A binder for a surface of strands and loops has to cover exposed nonpolar groups while replacing the hydrogen bonds that nearby hydroxyls and backbone make with water. Here that surface belonged to an EfeO-type cupredoxin-like domain-containing protein from Actinomycetes. All structures were modeled, so every binding effect is a prediction rather than a measurement.

Target: MSGSASTPSSSASQAVITIKDFAFDAPASVTAGATVTVVNNDTMSHTVTSTQKGAFDVTVAGGATGTFTAPAKSGTYDFVCSFHGNMKATLVVS

Starting minibinder, 71 residues: QSALEREIVAYYARNPDDFRVFEERVRRIMERRARGEEDAEGEPNPSDEPLELMVRIWRAYREWRRRHGGQ

A model of the two together, with the target as the first chain:
Amino acid sequence: MSGSASTPSSSASQAVITIKDFAFDAPASVTAGATVTVVNNDTMSHTVTSTQKGAFDVTVAGGATGTFTAPAKSGTYDFVCSFHGNMKATLVVS
Amino acid sequence: QSALEREIVAYYARNPDDFRVFEERVRRIMERRARGEEDAEGEPNPSDEPLELMVRIWRAYREWRRRHGGQ
Repeated sequence: MSGSASTPSSSASQAVITIKDFAFDAPASVTAGATVTVVNNDTMSHTVTSTQKGAFDVTVAGGATGTFTAPAKSGTYDFVCSFHGNMKATLVVS
Repeated sequence: QSALEREIVAYYARNPDDFRVFEERVRRIMERRARGEEDAEGEPNPSDEPLELMVRIWRAYREWRRRHGGQ
């Protein structure tokens, strides 16, 4: 029984942000400049809007998928949905 | 009026507390921009095009509310 297989480290793997139940699920990190896919599993439209001006802003209709380009500069980027005040998360760019 | 604007306006009609939060957010962003202040901890800082959308939605809901007597 192969119980000793180690889990991969939590470094960047998928560049996908998932939205469900008015909440973001962001990856541990993304590579600078990578295309980030946003999958909106809610029926309501949401945005992925950075708290840093011009870093990224995308609107994704309910049930749709959108994309944006991760910042070129490594760092942490807080983001929110512009329409729903309690929706926030952080994108780690490395 | 776009489909997105109609969708969000309908949502706020059913969820006026959420509109109140959204309205205050729009107000704060516009005030920061007017003062030349762009950094605000924990608050959205949209580019001009997404901000224009927020303002259109804000205006559309207020117009809807005025026409329908807040129903």

The first mutant was Glu7→Asp + Phe22→Met + Ile57→Val. Binder Glu7, in helix 1, lay against target Met44 and hydrogen-bonded to the side chain and backbone of target Ser45, while Phe22 in helix 2 and Ile57 in helix 3 met target Phe83. Predicted affinity fell. Both nonpolar replacements still reached Phe83, but aspartate lost the hydrogen bonds, probably because it was too short.

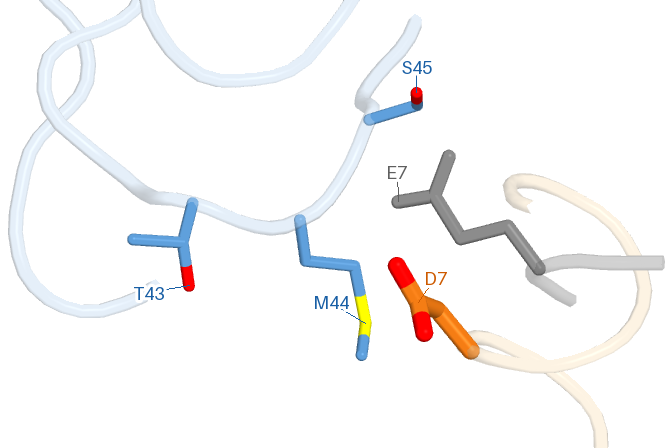
Glu7→Asp beside target Met44 and Ser45, with the old side chain gray, the new one orange and target residues blue. Dashes in these pictures mark polar contacts in a single prediction; the discussion ignores those that don't recur across predictions.

Tyr12→Thr + Pro46→Asn + Met54→Gln replaced a helix 1 tyrosine bonded to the backbone of target Phe83, a peripheral loop proline and a helix 3 methionine resting on target Ser82. Predicted binding was greatly reduced. No reliable pose emerged, so lost bonding and lost packing remained only possible causes.

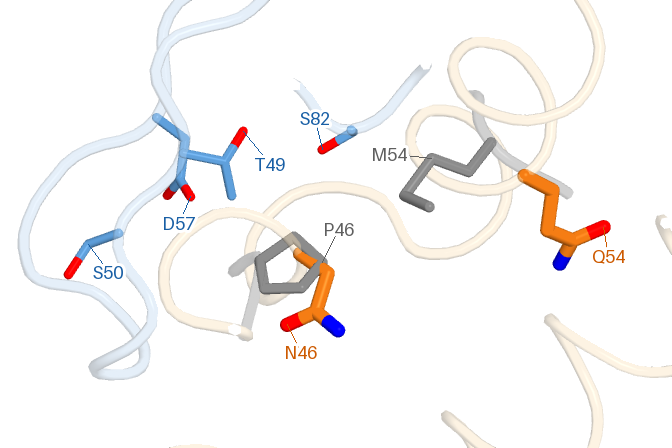
Pro46→Asn + Met54→Gln, laid onto the earlier pose near target Thr49, Asp57 and Ser82.

Ile8→Ala shortened a helix 1 side chain that touched target Phe83. This single change was predicted to be severely damaging. The model could not place the binder with confidence, suggesting that nonpolar bulk here helped seat the target's ring.

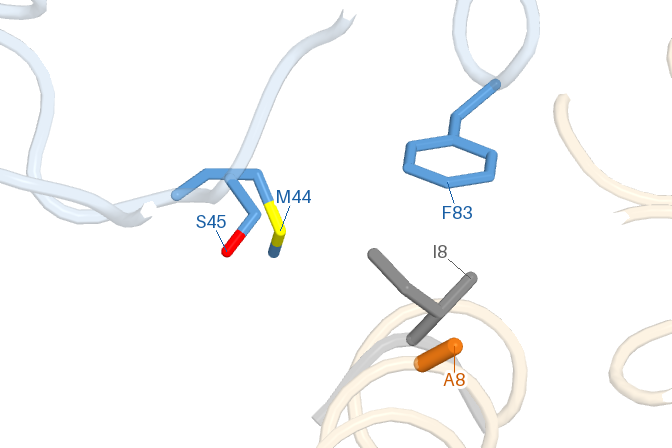
Ile8→Ala, superimposed on the earlier pose beside target Met44 and Phe83.

Pro50→Met altered a helix 3 residue lying against target Asp57. Predicted affinity rose, and this became the best design so far. Methionine kept that contact and reached target Thr47, Ser82 and Phe83, its flexible chain probably covering surface beyond proline's reach.

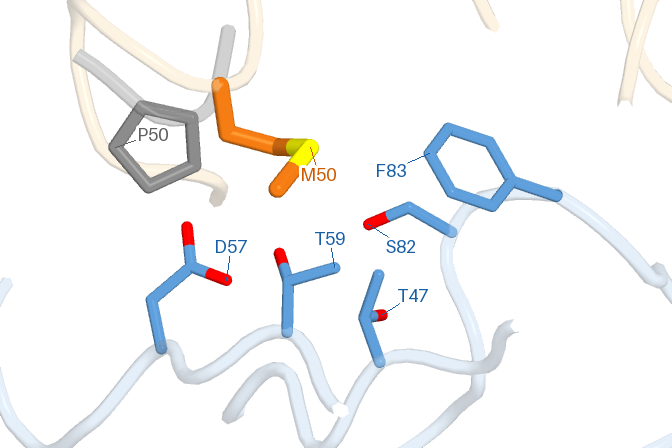
Pro50→Met among target Thr47, Asp57, Ser82 and Phe83.

With Met50 in place, Glu7→Met + Glu43→Ala + Ile57→Phe changed the partner of target Ser45, a loop residue grazing target Thr51 and a neighbor of target Phe83. By the model, this mutant was far less likely to bind. It had no dependable pose; methionine could not reproduce glutamate's hydrogen bonds, and the added ring may have crowded Phe83.

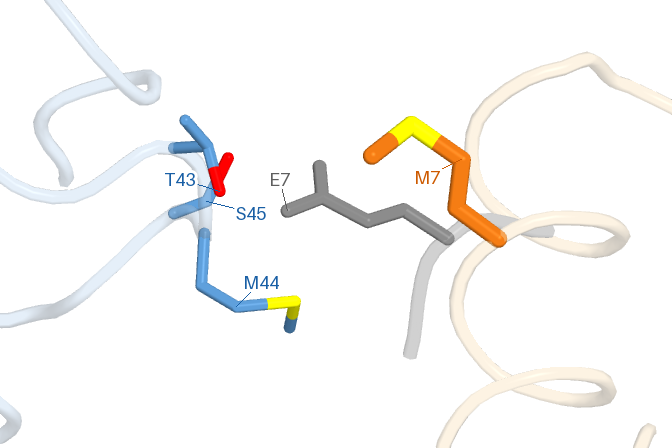
Glu7→Met, overlaid on the earlier pose near target Met44 and Ser45.

In Gln1→Met + Ile8→Leu + Pro44→Phe, the old glutamine had no steady contact, the isoleucine touched target Phe83 and the loop proline touched target Val80. Predicted binding improved, and all three changes joined Met50 in the best design so far. Binder Leu8 reached target Met44 as well as Phe83, while binder Phe44 spread over target Thr49, Thr51, Val80 and Ser82. The backbone of binder Asn45 now bonded to target Thr51 and Lys53 instead of Ser50. Broader coverage probably helped, although no change was tested alone.

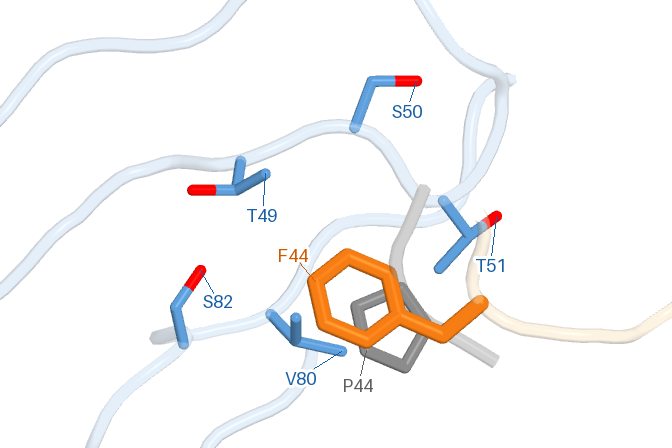
Pro44→Phe beside target Thr49, Thr51, Val80 and Ser82.

Leu4→His + Tyr12→Met + Met50→Leu replaced two helix 1 partners of target Phe83 and the methionine now resting on target Thr47 and Ser82. Predicted affinity fell steeply. The binder's placement became uncertain, and removal of the tyrosine hydroxyl was just one plausible cause.

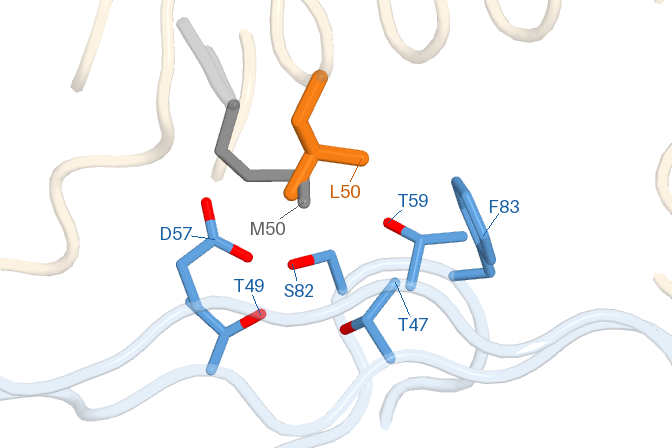
Met50→Leu near target Thr47, Asp57 and Ser82.

Glu43→Ser + Asn45→Ala + Ser47→Arg altered the binder loop, where Asn45 paired with the target backbone, Glu43 brushed target Thr51, and Ser47 brushed target Lys53 and Asp57. The combination was predicted to be very damaging. Arginine formed a salt bridge with Asp57, but the backbone pairing disappeared, as did a bridge from binder Asp48 to target Lys53. Since alanine retains the same backbone groups, the loop had probably shifted.

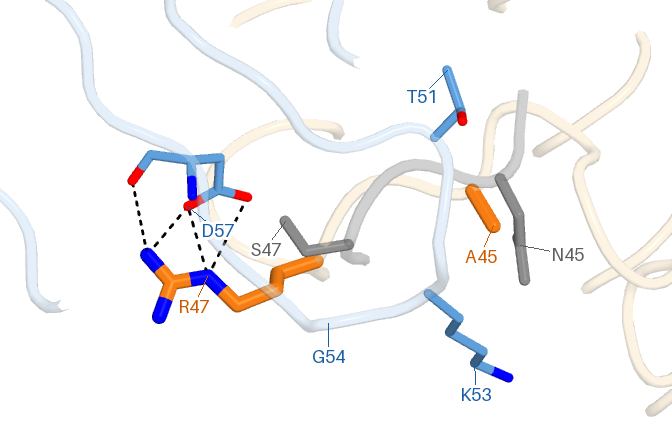
Asn45→Ala + Ser47→Arg near target Thr51, Lys53 and Asp57.

Leu8→Ile + Phe44→Pro + Leu53→Arg restored two starting residues, at positions touching target Met44 and the Val80 patch, and put a charge where helix 3 met target Phe83. Predicted binding was much reduced. The restored residues covered less surface, arginine found no steady partner and the loop's backbone pairing was lost, all of which may have contributed.

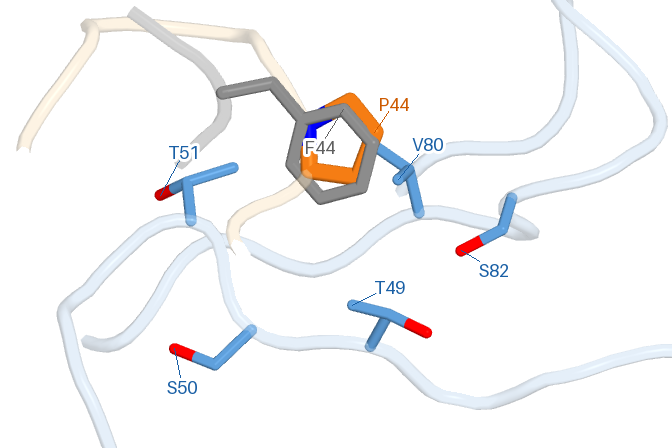
Phe44→Pro beside target Thr49, Thr51 and Val80.

Met54→Arg changed only a side chain lying on target Ser82. The model made this mutant much less likely to bind. Arginine hydrogen-bonded to target Thr49 and Ser82, yet binder Phe44 left target Thr51 and the loop's backbone pairing broke. Accommodating the charged group seemed to cost more than its bonds returned.

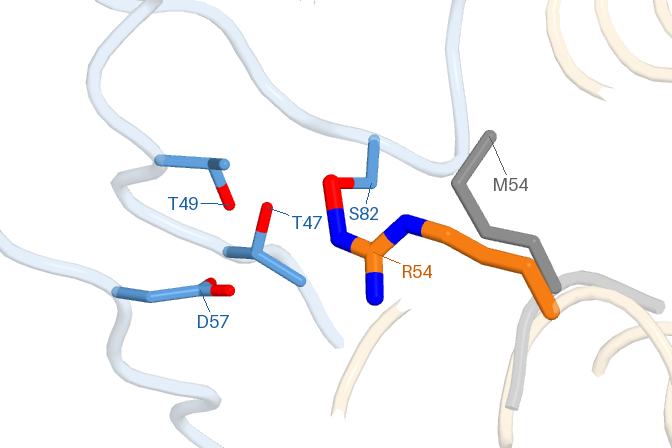
Met54→Arg near target Thr49 and Ser82.

Leu8→Tyr + Phe44→Asp + Met50→Arg introduced polar groups at residues covering target Met44 and Phe83, the Val80 patch, and Thr47 and Ser82, respectively. Predicted affinity dropped. Tyrosine bonded to the backbone of target Ser45, and arginine gained a salt bridge to target Asp57 and a hydrogen bond to Thr59. However, aspartate only grazed target Thr51, and binder Leu4 left target Phe83, so lost packing may have outweighed those gains.

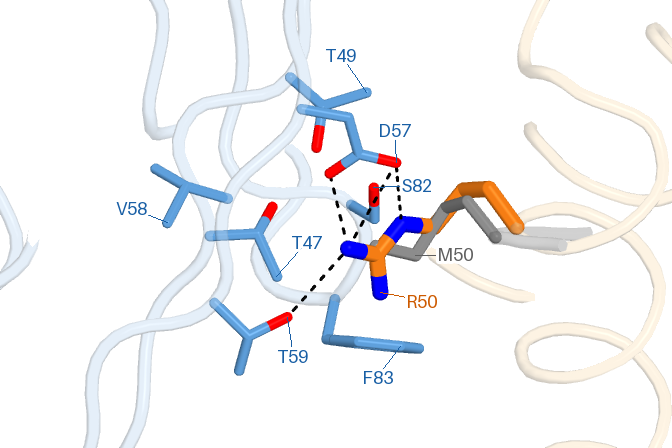
Met50→Arg among target Thr47, Asp57 and Thr59.

Glu7→Ser + Arg25→Asn + Arg33→Trp replaced the partner of target Ser45 and two helix 2 arginines: Arg25 bonded to the backbone of target Cys81 and Gly85, and Arg33 sat near the like charge of target Lys53. Together the changes were predicted to be damaging. The shorter residues lost their hydrogen bonds and tryptophan made no lasting contact; any relief of repulsion was apparently insufficient.

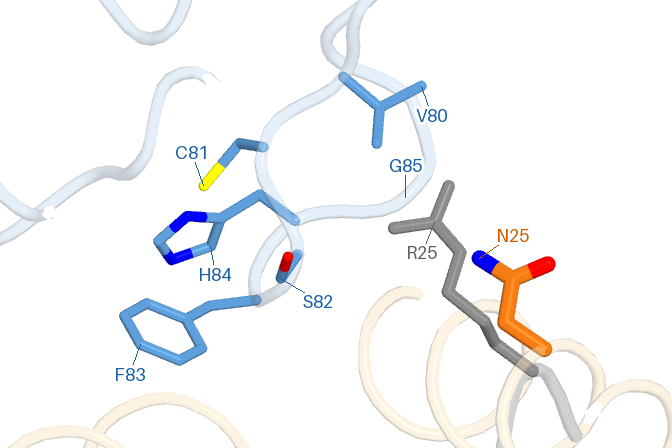
Arg25→Asn beside target Cys81 and Gly85.

Leu8→Phe + Pro46→Val + Met50→Arg changed the leucine on target Met44 and Phe83, a proline skimming target Lys53, and the methionine on target Thr47 and Ser82. Predicted affinity fell sharply. Phenylalanine added contacts with target Ser45 and His84, and arginine again bridged to target Asp57, but binder Leu4 and Phe44 lost packing. The larger side chains may have displaced the binder.

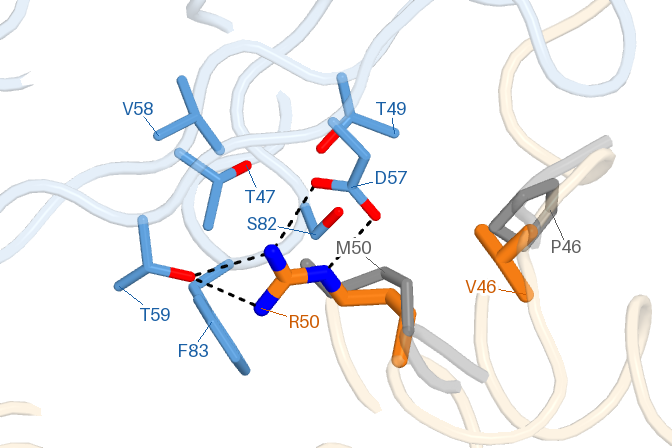
Met50→Arg + Pro46→Val, with target Thr47, Asp57 and Thr59.

Glu7→Lys reversed the charge of the residue bonded to target Ser45. On its own, this greatly reduced predicted binding. Lysine merely brushed target Met44, presumably because its ammonium group could not accept the hydrogen bonds that the carboxylate had.

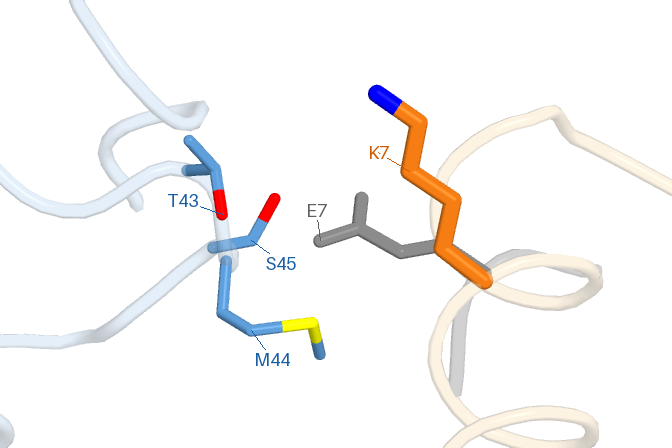
Glu7→Lys beside target Met44 and Ser45.

Phe22→Asn substituted a small amide for the binder ring against target Phe83. It was predicted to be highly damaging. Asparagine bonded to the backbone of target Ser82 and Phe83, while binder Leu8 and Phe44 lost contacts. Hydrogen bonds appeared to be a poor substitute for nonpolar enclosure here.

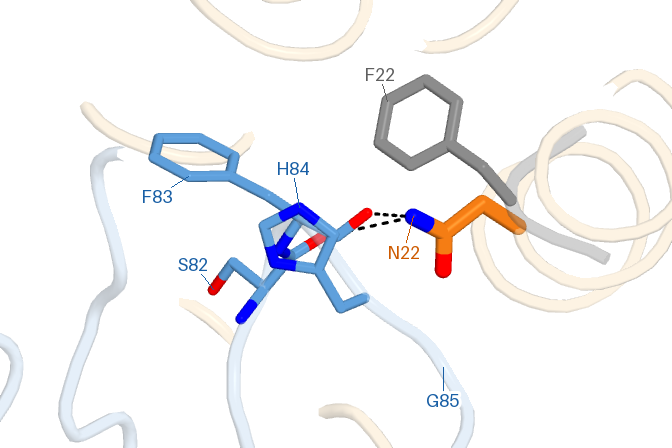
Phe22→Asn near target Ser82 and Phe83.

Glu7→Phe + Glu43→Ser + Ser47→His changed the partner of target Ser45 and two loop residues lightly touching target Thr51, Lys53 and Asp57. Binding became far less likely, by the model. No convincing pose was found, consistent with a need for Glu7, though the loop changes may also have mattered.

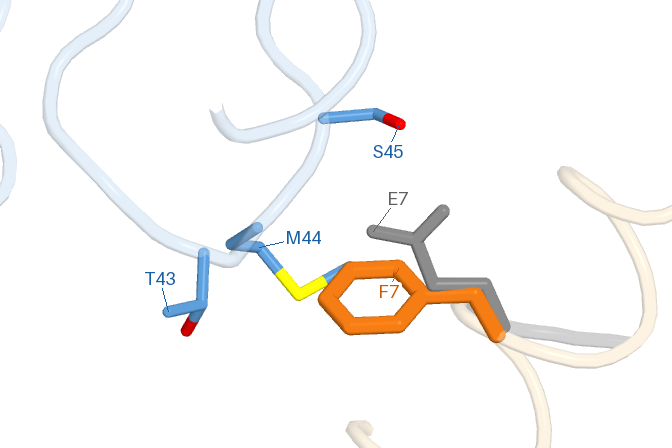
Glu7→Phe, placed on the earlier pose near target Met44 and Ser45.

Phe44→Tyr added a hydroxyl to the ring covering target Thr49, Thr51, Val80 and Ser82. Predicted binding was reduced. Tyrosine kept most of the packing and hydrogen-bonded to Ser82, so the contacts offered no clear explanation; stripping water from the hydroxyl may have been costly.

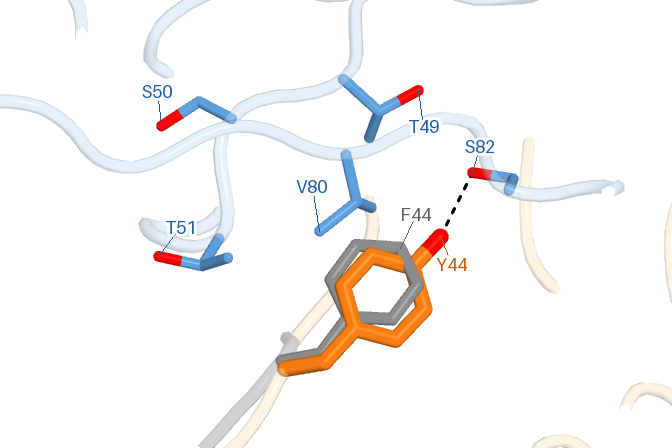
Phe44→Tyr among target Thr49, Thr51, Val80 and Ser82.

The best design overall carried Gln1→Met + Ile8→Leu + Pro44→Phe + Pro50→Met, and its predicted binding was greatly improved over the start.

Final sequence: MSALERELVAYYARNPDDFRVFEERVRRIMERRARGEEDAEGEFNPSDEMLELMVRIWRAYREWRRRHGGQ

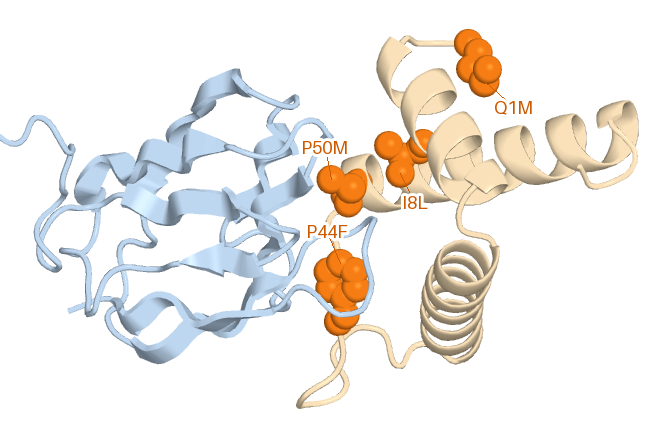
The final complex, with the target pale blue, the binder pale orange and side chains that differ from the start as orange spheres.

The predictions favored a nonpolar enclosure for target Phe83, built from binder Leu4, Leu8, Phe22, Leu53 and Ile57. Beside it, they favored phenylalanine at binder position 44 and methionines at 50 and 54, covering target Val80, Ser82 and nearby threonines. The preferred polar contacts joined binder Glu7 to target Ser45, and binder Tyr12, Arg25 and the Asn45 backbone to the target backbone, although only Glu7 was changed alone. The predictions argued against replacing that glutamate, shrinking position 8 to alanine, disturbing the loop pairing, or trading nonpolar packing for polar groups, even when those groups made new hydrogen bonds or salt bridges.